Antibody variants against a plasmid stabilization protein

The target is a plasmid stabilization protein from Candidatus Giovannonibacteria.

Target sequence: MAEIFIRPRATDGFKSAGKEEQQKIKAAIEVLRNGKLPAHTKKLSGTTSGYRIRVGKWRILFVLWRGEIDIVDIFIKKAKMITKNYSIIK

Starting antibody Fv, with each chain numbered sequentially: VH: QVQLQESGPGLVKPSETLSLTCTVSGGSISSENVEWGWIRQPPGKGLEWIGSIYGDGESYYNPSLKSRVTISVDTSKNQFSLKMNSMTAADTAVYYCARRRWILKRRGGYIEIKFEYYWGQGTLVTVSS VL: QSALTQPPSVSGAPGQRVAISCTGSSANFGFFGTVHWYQQLPRTAPKLLIYGNNNRRSGVPDRFSGSQSGTSASLVITGLQPEDEADYFCQSRSQSSYARVFGTGTKVTVL

In silico complex, binder last:
Amino acid sequence: MAEIFIRPRATDGFKSAGKEEQQKIKAAIEVLRNGKLPAHTKKLSGTTSGYRIRVGKWRILFVLWRGEIDIVDIFIKKAKMITKNYSIIK
Amino acid sequence: QVQLQESGPGLVKPSETLSLTCTVSGGSISSENVEWGWIRQPPGKGLEWIGSIYGDGESYYNPSLKSRVTISVDTSKNQFSLKMNSMTAADTAVYYCARRRWILKRRGGYIEIKFEYYWGQGTLVTVSS
Amino acid sequence: QSALTQPPSVSGAPGQRVAISCTGSSANFGFFGTVHWYQQLPRTAPKLLIYGNNNRRSGVPDRFSGSQSGTSASLVITGLQPEDEADYFCQSRSQSSYARVFGTGTKVTVL
């Protein structure tokens, strides 16, 4: 039963998904809201509390921060992934 | 069992500074993974969040009040405090302190997050000449 | 940070259903916003009733339920009882400032 905050970048990514994909992304995030990690969740290298969920081609980046779940980004994985530097991922 | 108690003056003159203290009993204010908050309610009106301070000392304020509010922690007295400058009649309200604590448990491949949430009884502050 | 909008009052006879709306902006709710509901009995501090949109706090009767969709949330009381007469507040968070934002409050009257 965690509070979820979604950042503008993640909101934009979510809006770009089709309805069926949005439902799957929502389902994964509801697992987080209930205080558990979804299937296919991995910790991000070089971060204290950053995580990535895989939902088909989509990736959900979140951080555990002060008892909250901050959804930082929602995007389609590309052939080359650029390392992202998120200043509050610690 | 954790309990919260507000204390401070019931009457403040216009333009003066309000100082309130919340005393924590049955637990340590130095606890990790905690948010200490202040909320107010004018008589017959709704609730307004004033601000919060976290266990690591970082604070966040209601943008409409930010310029005149400070929240601080005194670990030696197991207390946290609200200071609000430039009081007016519109600031007359019941002031509540509150505690939100989270517990992060890691077991195998799972992480669980749980919350405890408590309010004090409230203290009425009247701003009047 | 505008308050969340609630109707000022709703009423019902014992046994009836009442619903309390809580409406905000996309900045308060977004697609994944979290809404809590508080019950405030006269001359008492508010008490958490529903958290995380639809989870009842321990000891809260089944007749209380919550939901959230889009920029709106709802608290429903079925089988209305005289002890349910109270003020009810929703609360969410601003996504721009992390501020906790309360609703304007709804008085429930049991006829």

All structures and outcomes here are computed predictions, untested by experiment.

The first trial is heavy-chain Y54Q, replacing a tyrosine that rests against target R66. The variant's predicted binding is about as strong as the starting design's. Glutamine hardly reaches R66, and heavy-chain D56 loses its salt bridge there, but heavy-chain E35 and S52 make new polar contacts with the arginine, which probably compensate. The starting design remains the running best.

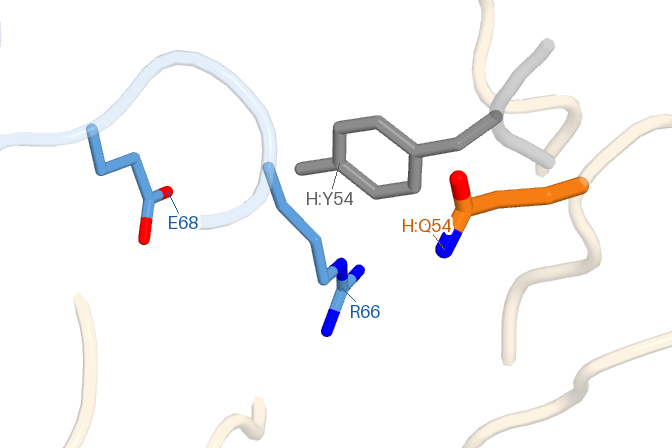
Heavy-chain Y54Q near target R66 and E68, with the old side chain gray, the new one orange and target residues blue. These views use one predicted model apiece and draw its polar contacts as dashes; the text goes by what most predictions agree on, which may be fewer bonds.

Light-chain F32M replaces a ring lying against target I6, F14, K26 and I29. This variant is predicted to associate more readily and becomes the running best. Methionine settles on target K26, I29 and E30, while neighboring light-chain F31 gains I6, I29 and I74. The flexible side chain may let the two residues share this hydrophobic patch better.

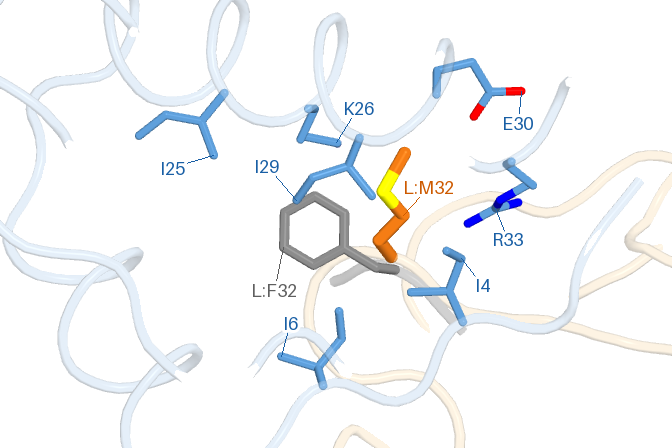
Light-chain F32M with target I6, K26, I29, E30 and R33.

Heavy-chain R100Y/light-chain N53Y changes residues that only graze target G67 and R33, respectively. In silico, the pair looks like a downgrade and is dropped. Light-chain Y53 leans on target R33, but heavy-chain Y100 finds no lasting partner, and light-chain R93 loses its salt bridge to target E3. Removing positive charge near that glutamate may hurt, though the swaps cannot be separated.

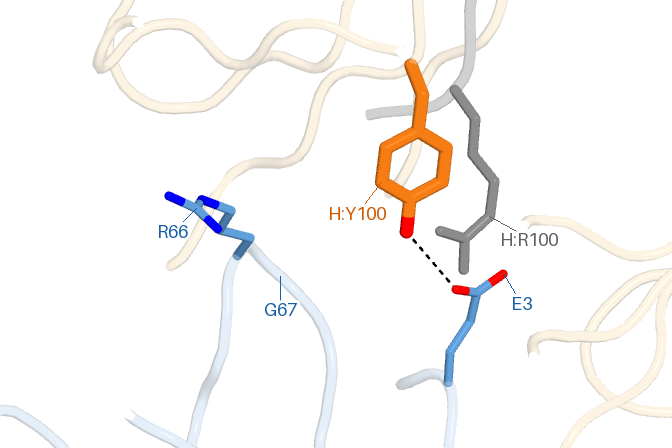
Heavy-chain R100Y with target E3, R66 and G67.

In heavy-chain S59T/light-chain R93D, the serine has no stable target contact, whereas the arginine pairs with target E3 and E68 and touches F5. For predicted binding, the combination is severely detrimental and is discarded. No reliable complex emerges. Placing aspartate beside two glutamates is the likelier cause.

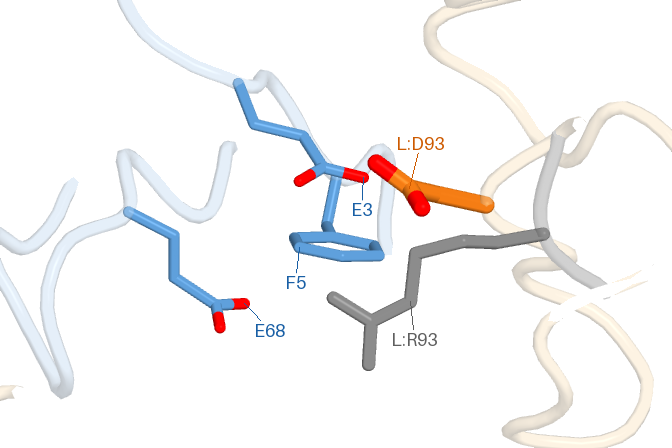
Light-chain R93D, overlaid on the earlier pose, with target E3, F5 and E68.

Heavy-chain D56S removes an aspartate that forms a salt bridge with target R66. With this swap, binding is expected to stay flat, so the running best stands. Serine makes no persistent contact, while light-chain Y98 gains a hydrogen bond to target D70. This particular bridge appears dispensable.

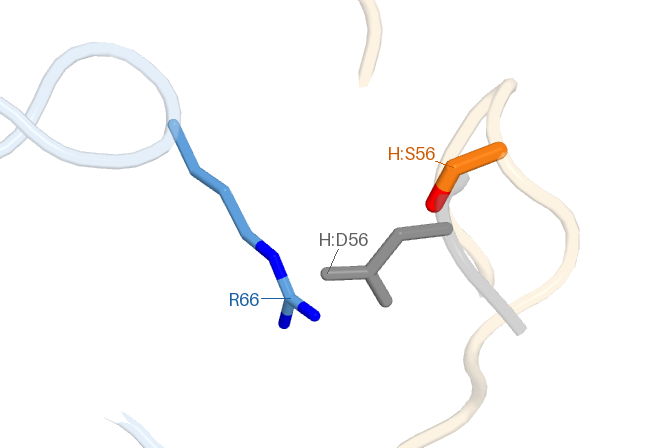
Heavy-chain D56S beside target R66.

Light-chain F31Y/G52I alters a phenylalanine touching target I6, T11, F14, K26, I29 and I74, and a glycine that just brushes target M1. The variant's modelled binding is stronger, making it the running best. Light-chain Y31 now lies on target T11, F14 and K15, and light-chain I52 covers M1, A2, E3 and R33. Filling the space beside the target's N-terminus is a plausible gain, although the tyrosine may contribute too.

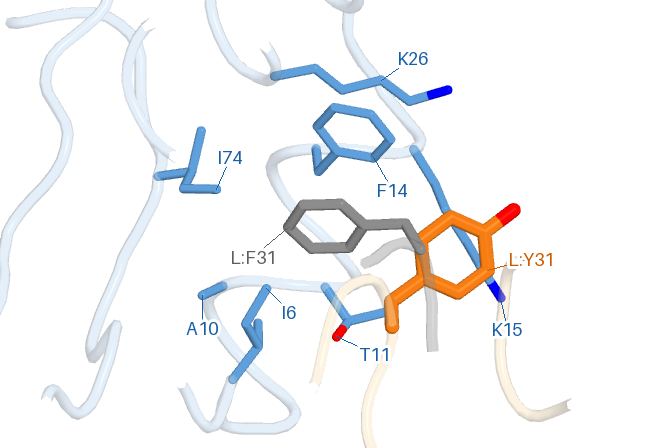
Light-chain F31Y with target I6, T11, F14, K15, K26 and I74.

Next is heavy-chain R100E/light-chain I52G. The arginine by now bridges to target E3 and E68 and hydrogen-bonds to the R66 backbone, while the isoleucine covers the target's first residues and R33. The variant is predicted to associate far less readily and is rejected. It has no dependable docked position, probably reflecting charge repulsion, lost packing or both.

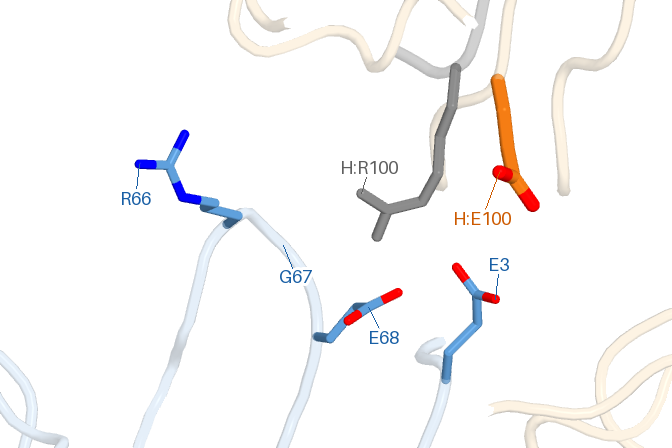
Heavy-chain R100E, overlaid on the earlier pose, with target E3, R66, G67 and E68.

Light-chain R93L replaces an arginine currently touching target F5 and paired with E68 and D70. Computationally, this looks like a major downgrade, and arginine stays. Leucine keeps the F5 contact but cannot form salt bridges. This single swap suggests that the site needs positive charge and that hydrophobic contact is insufficient, consistent with the aspartate variant.

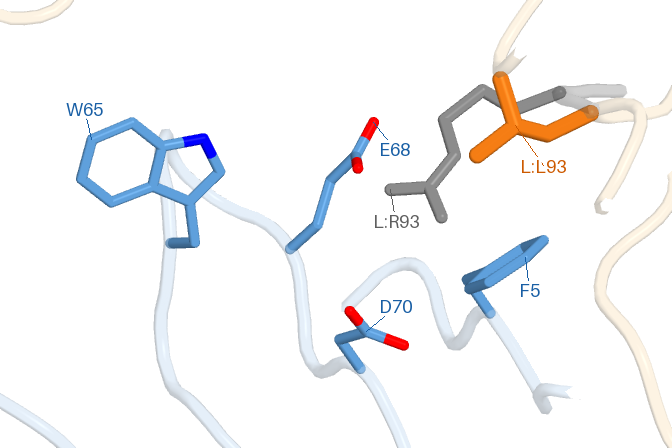
Light-chain R93L with target F5, W65, E68 and D70.

In heavy-chain I111T/light-chain T34A, the isoleucine rests on target L37, while the threonine touches target E3 and F5 and holds the I4 backbone through both its hydroxyl and its main chain. The pair is predicted to be highly detrimental to binding and is set aside. No convincing pose is found. Losing either hydrophobic bulk or the hydroxyl could be responsible.

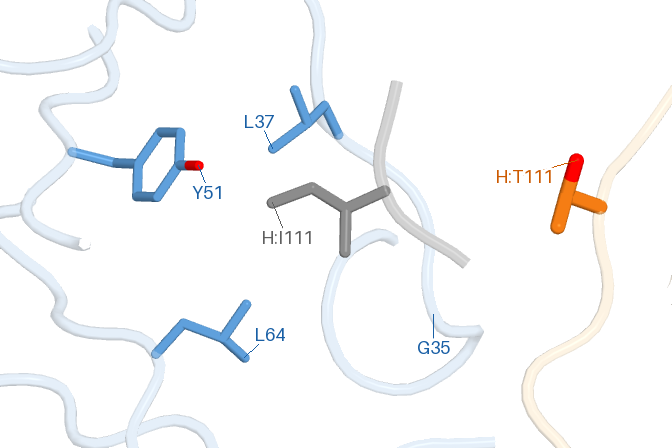
Heavy-chain I111T, overlaid on the earlier pose, with target G35, L37, Y51 and L64.

Light-chain Y31E/R100N replaces the ring on target T11, F14 and K15 and an arginine paired with target E68. With both applied, predicted binding falls sharply, so neither is kept. Glutamate still touches target F14 and gains a salt bridge to K26, but asparagine has no regular partner. The new bridge apparently cannot make up for the lost ring and E68 pairing together.

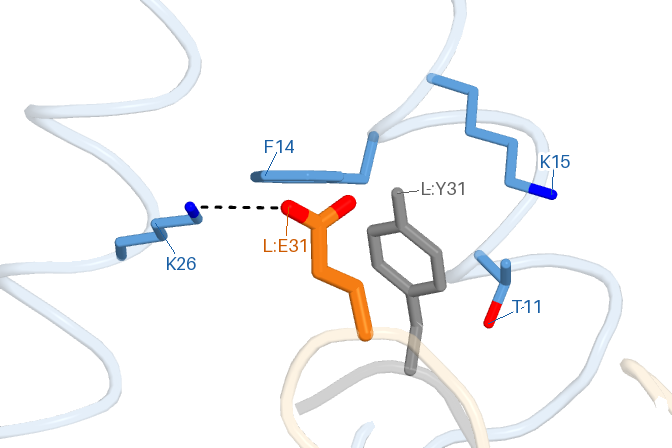
Light-chain Y31E with target T11, F14, K15 and K26.

Heavy-chain F115Y/light-chain Y98P changes a phenylalanine that now only skims target E3, and a tyrosine that hydrogen-bonds to target R7 and lies on W65. This variant is predicted to bind more strongly and becomes the running best. Heavy-chain Y115 contacts target A2 and E3 and hydrogen-bonds to the backbones of E3 and G67, while proline keeps the W65 contact. The added hydroxyl is an attractive explanation, but proline could also help by stiffening its loop.

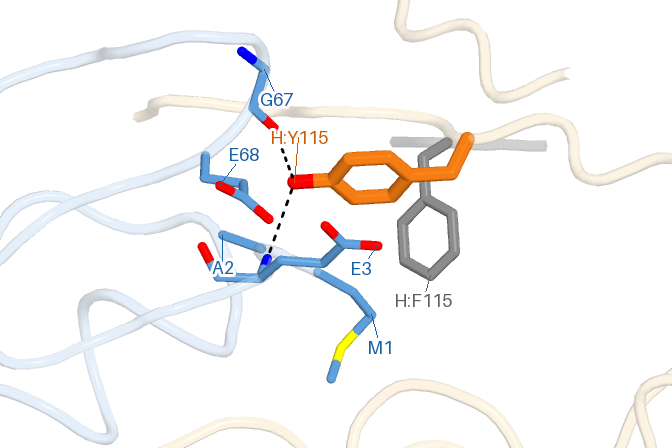
Heavy-chain F115Y with target M1, A2, E3, G67 and E68.

Heavy-chain Y110E/light-chain T34I replaces a tyrosine lying along target K36 and the threonine that hydrogen-bonds to target I4 and R33. Modelled association is much poorer, and the running best stands. Glutamate scarcely touches the target. Isoleucine preserves the main-chain bond to target I4 but loses the side-chain hydrogen bonds. As with alanine, the missing hydroxyl is suspect, though both came with another swap.

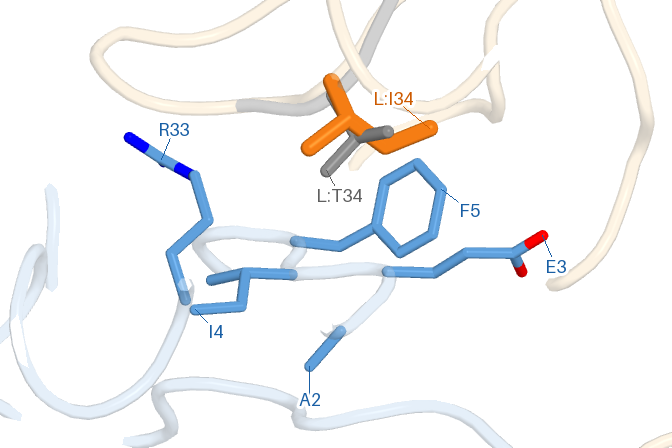
Light-chain T34I with target A2, E3, I4, F5 and R33.

Light-chain I52F puts a ring where isoleucine contacts target M1, A2, E3 and R33. In silico it looks like a steep downgrade, so isoleucine stays. Phenylalanine retains only M1 and E3, and light-chain G33 loses its backbone hydrogen bond to target R33. The ring is probably too bulky or too flat for this space.

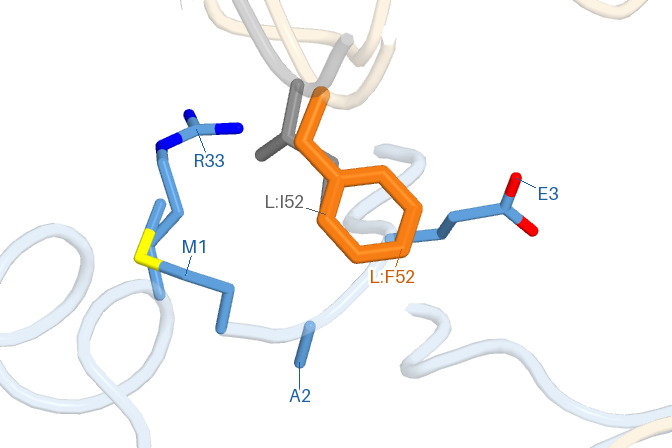
Light-chain I52F with target M1, A2, E3 and R33.

Light-chain G33D/R93D changes the glycine whose backbone bonds to target R33 and the arginine bridging target E68 and D70. The pair is computed to be very detrimental to binding and is dropped. No trustworthy complex forms. Given the leucine result, losing the arginine could suffice, leaving the effect of G33D unknown.

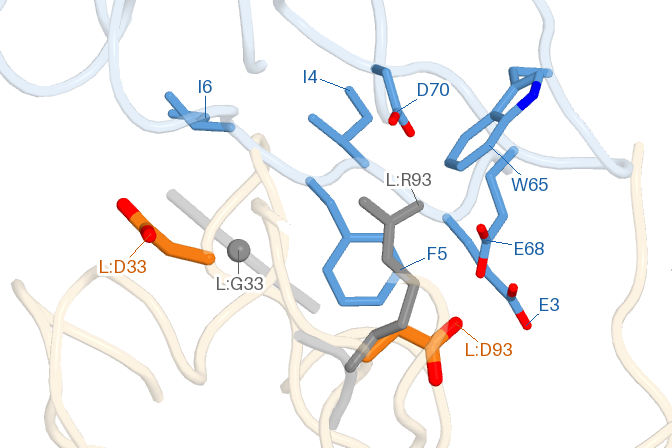
Light-chain G33D/R93D, overlaid on the earlier pose, with target E3, F5, I6, E68 and D70.

Light-chain G33I adds a branched side chain at that same glycine, with its backbone bond to target R33. With it, binding is expected to hold level, and the running best is unchanged. Isoleucine reaches target I6, perhaps offsetting the loss of that bond and of light-chain I52's contact with R33. The I52F variant loses both too, so these losses alone probably do not explain its decline.

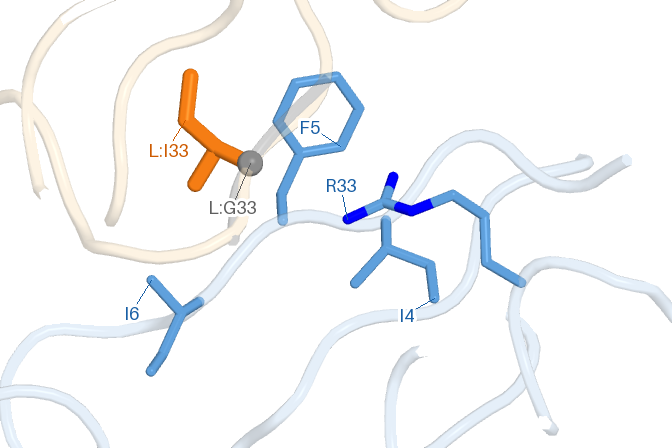
Light-chain G33I with target I4, F5, I6 and R33.

Light-chain S97R replaces a serine at the fringe of target W65. The variant's predicted binding is about as strong as that of the running best, which stays. Arginine lies against target W65 but approaches the like-charged R7, and heavy-chain R100 loses its bridge to target E68. The gains and costs seem to cancel.

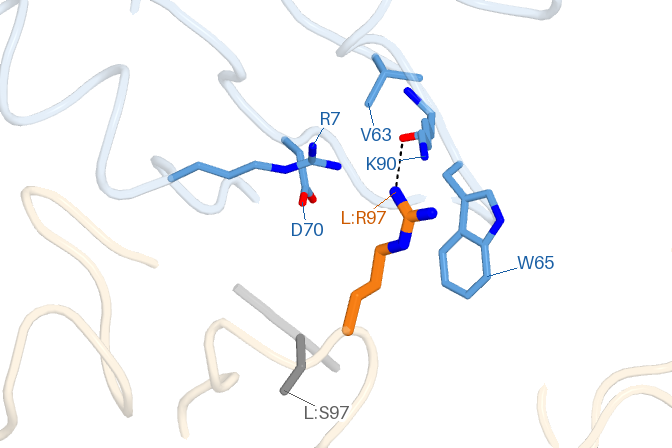
Light-chain S97R with target R7, W65 and D70.

The overall best carries heavy-chain F115Y and light-chain F31Y/F32M/G52I/Y98P. It is predicted to bind far better than the starting design, with a confidently modelled interface.

Final sequence: VH: QVQLQESGPGLVKPSETLSLTCTVSGGSISSENVEWGWIRQPPGKGLEWIGSIYGDGESYYNPSLKSRVTISVDTSKNQFSLKMNSMTAADTAVYYCARRRWILKRRGGYIEIKYEYYWGQGTLVTVSS VL: QSALTQPPSVSGAPGQRVAISCTGSSANFGYMGTVHWYQQLPRTAPKLLIYINNNRRSGVPDRFSGSQSGTSASLVITGLQPEDEADYFCQSRSQSSPARVFGTGTKVTVL

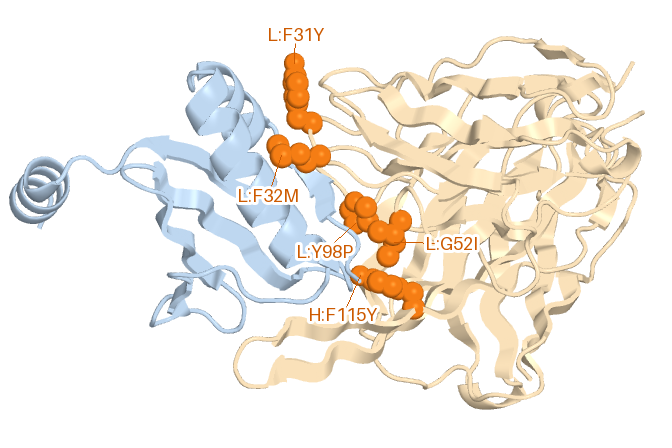
The final complex, with the target pale blue, the binder pale orange and the changed side chains as orange spheres.

The predictions favor positive charge facing target E3, E68 and D70, most clearly arginine at light-chain 93 and probably at position 100 of both chains. They favor methionine at light-chain 32 against target F14, K26 and I29, and isoleucine at light-chain 52 against the N-terminus. Evidence from paired swaps also supports an aromatic ring at light-chain 31, hydroxyls that reach the target backbone from light-chain T34 and heavy-chain Y115, and hydrophobic bulk at heavy-chain 111 against target L37. Heavy-chain 54 and 56 and light-chain 33 and 97 tolerate the single swaps tried, without gain. The changes to avoid are acidic or uncharged replacements for the arginines facing the acidic patch, phenylalanine at light-chain 52 and, probably, loss of the light-chain T34 hydroxyl.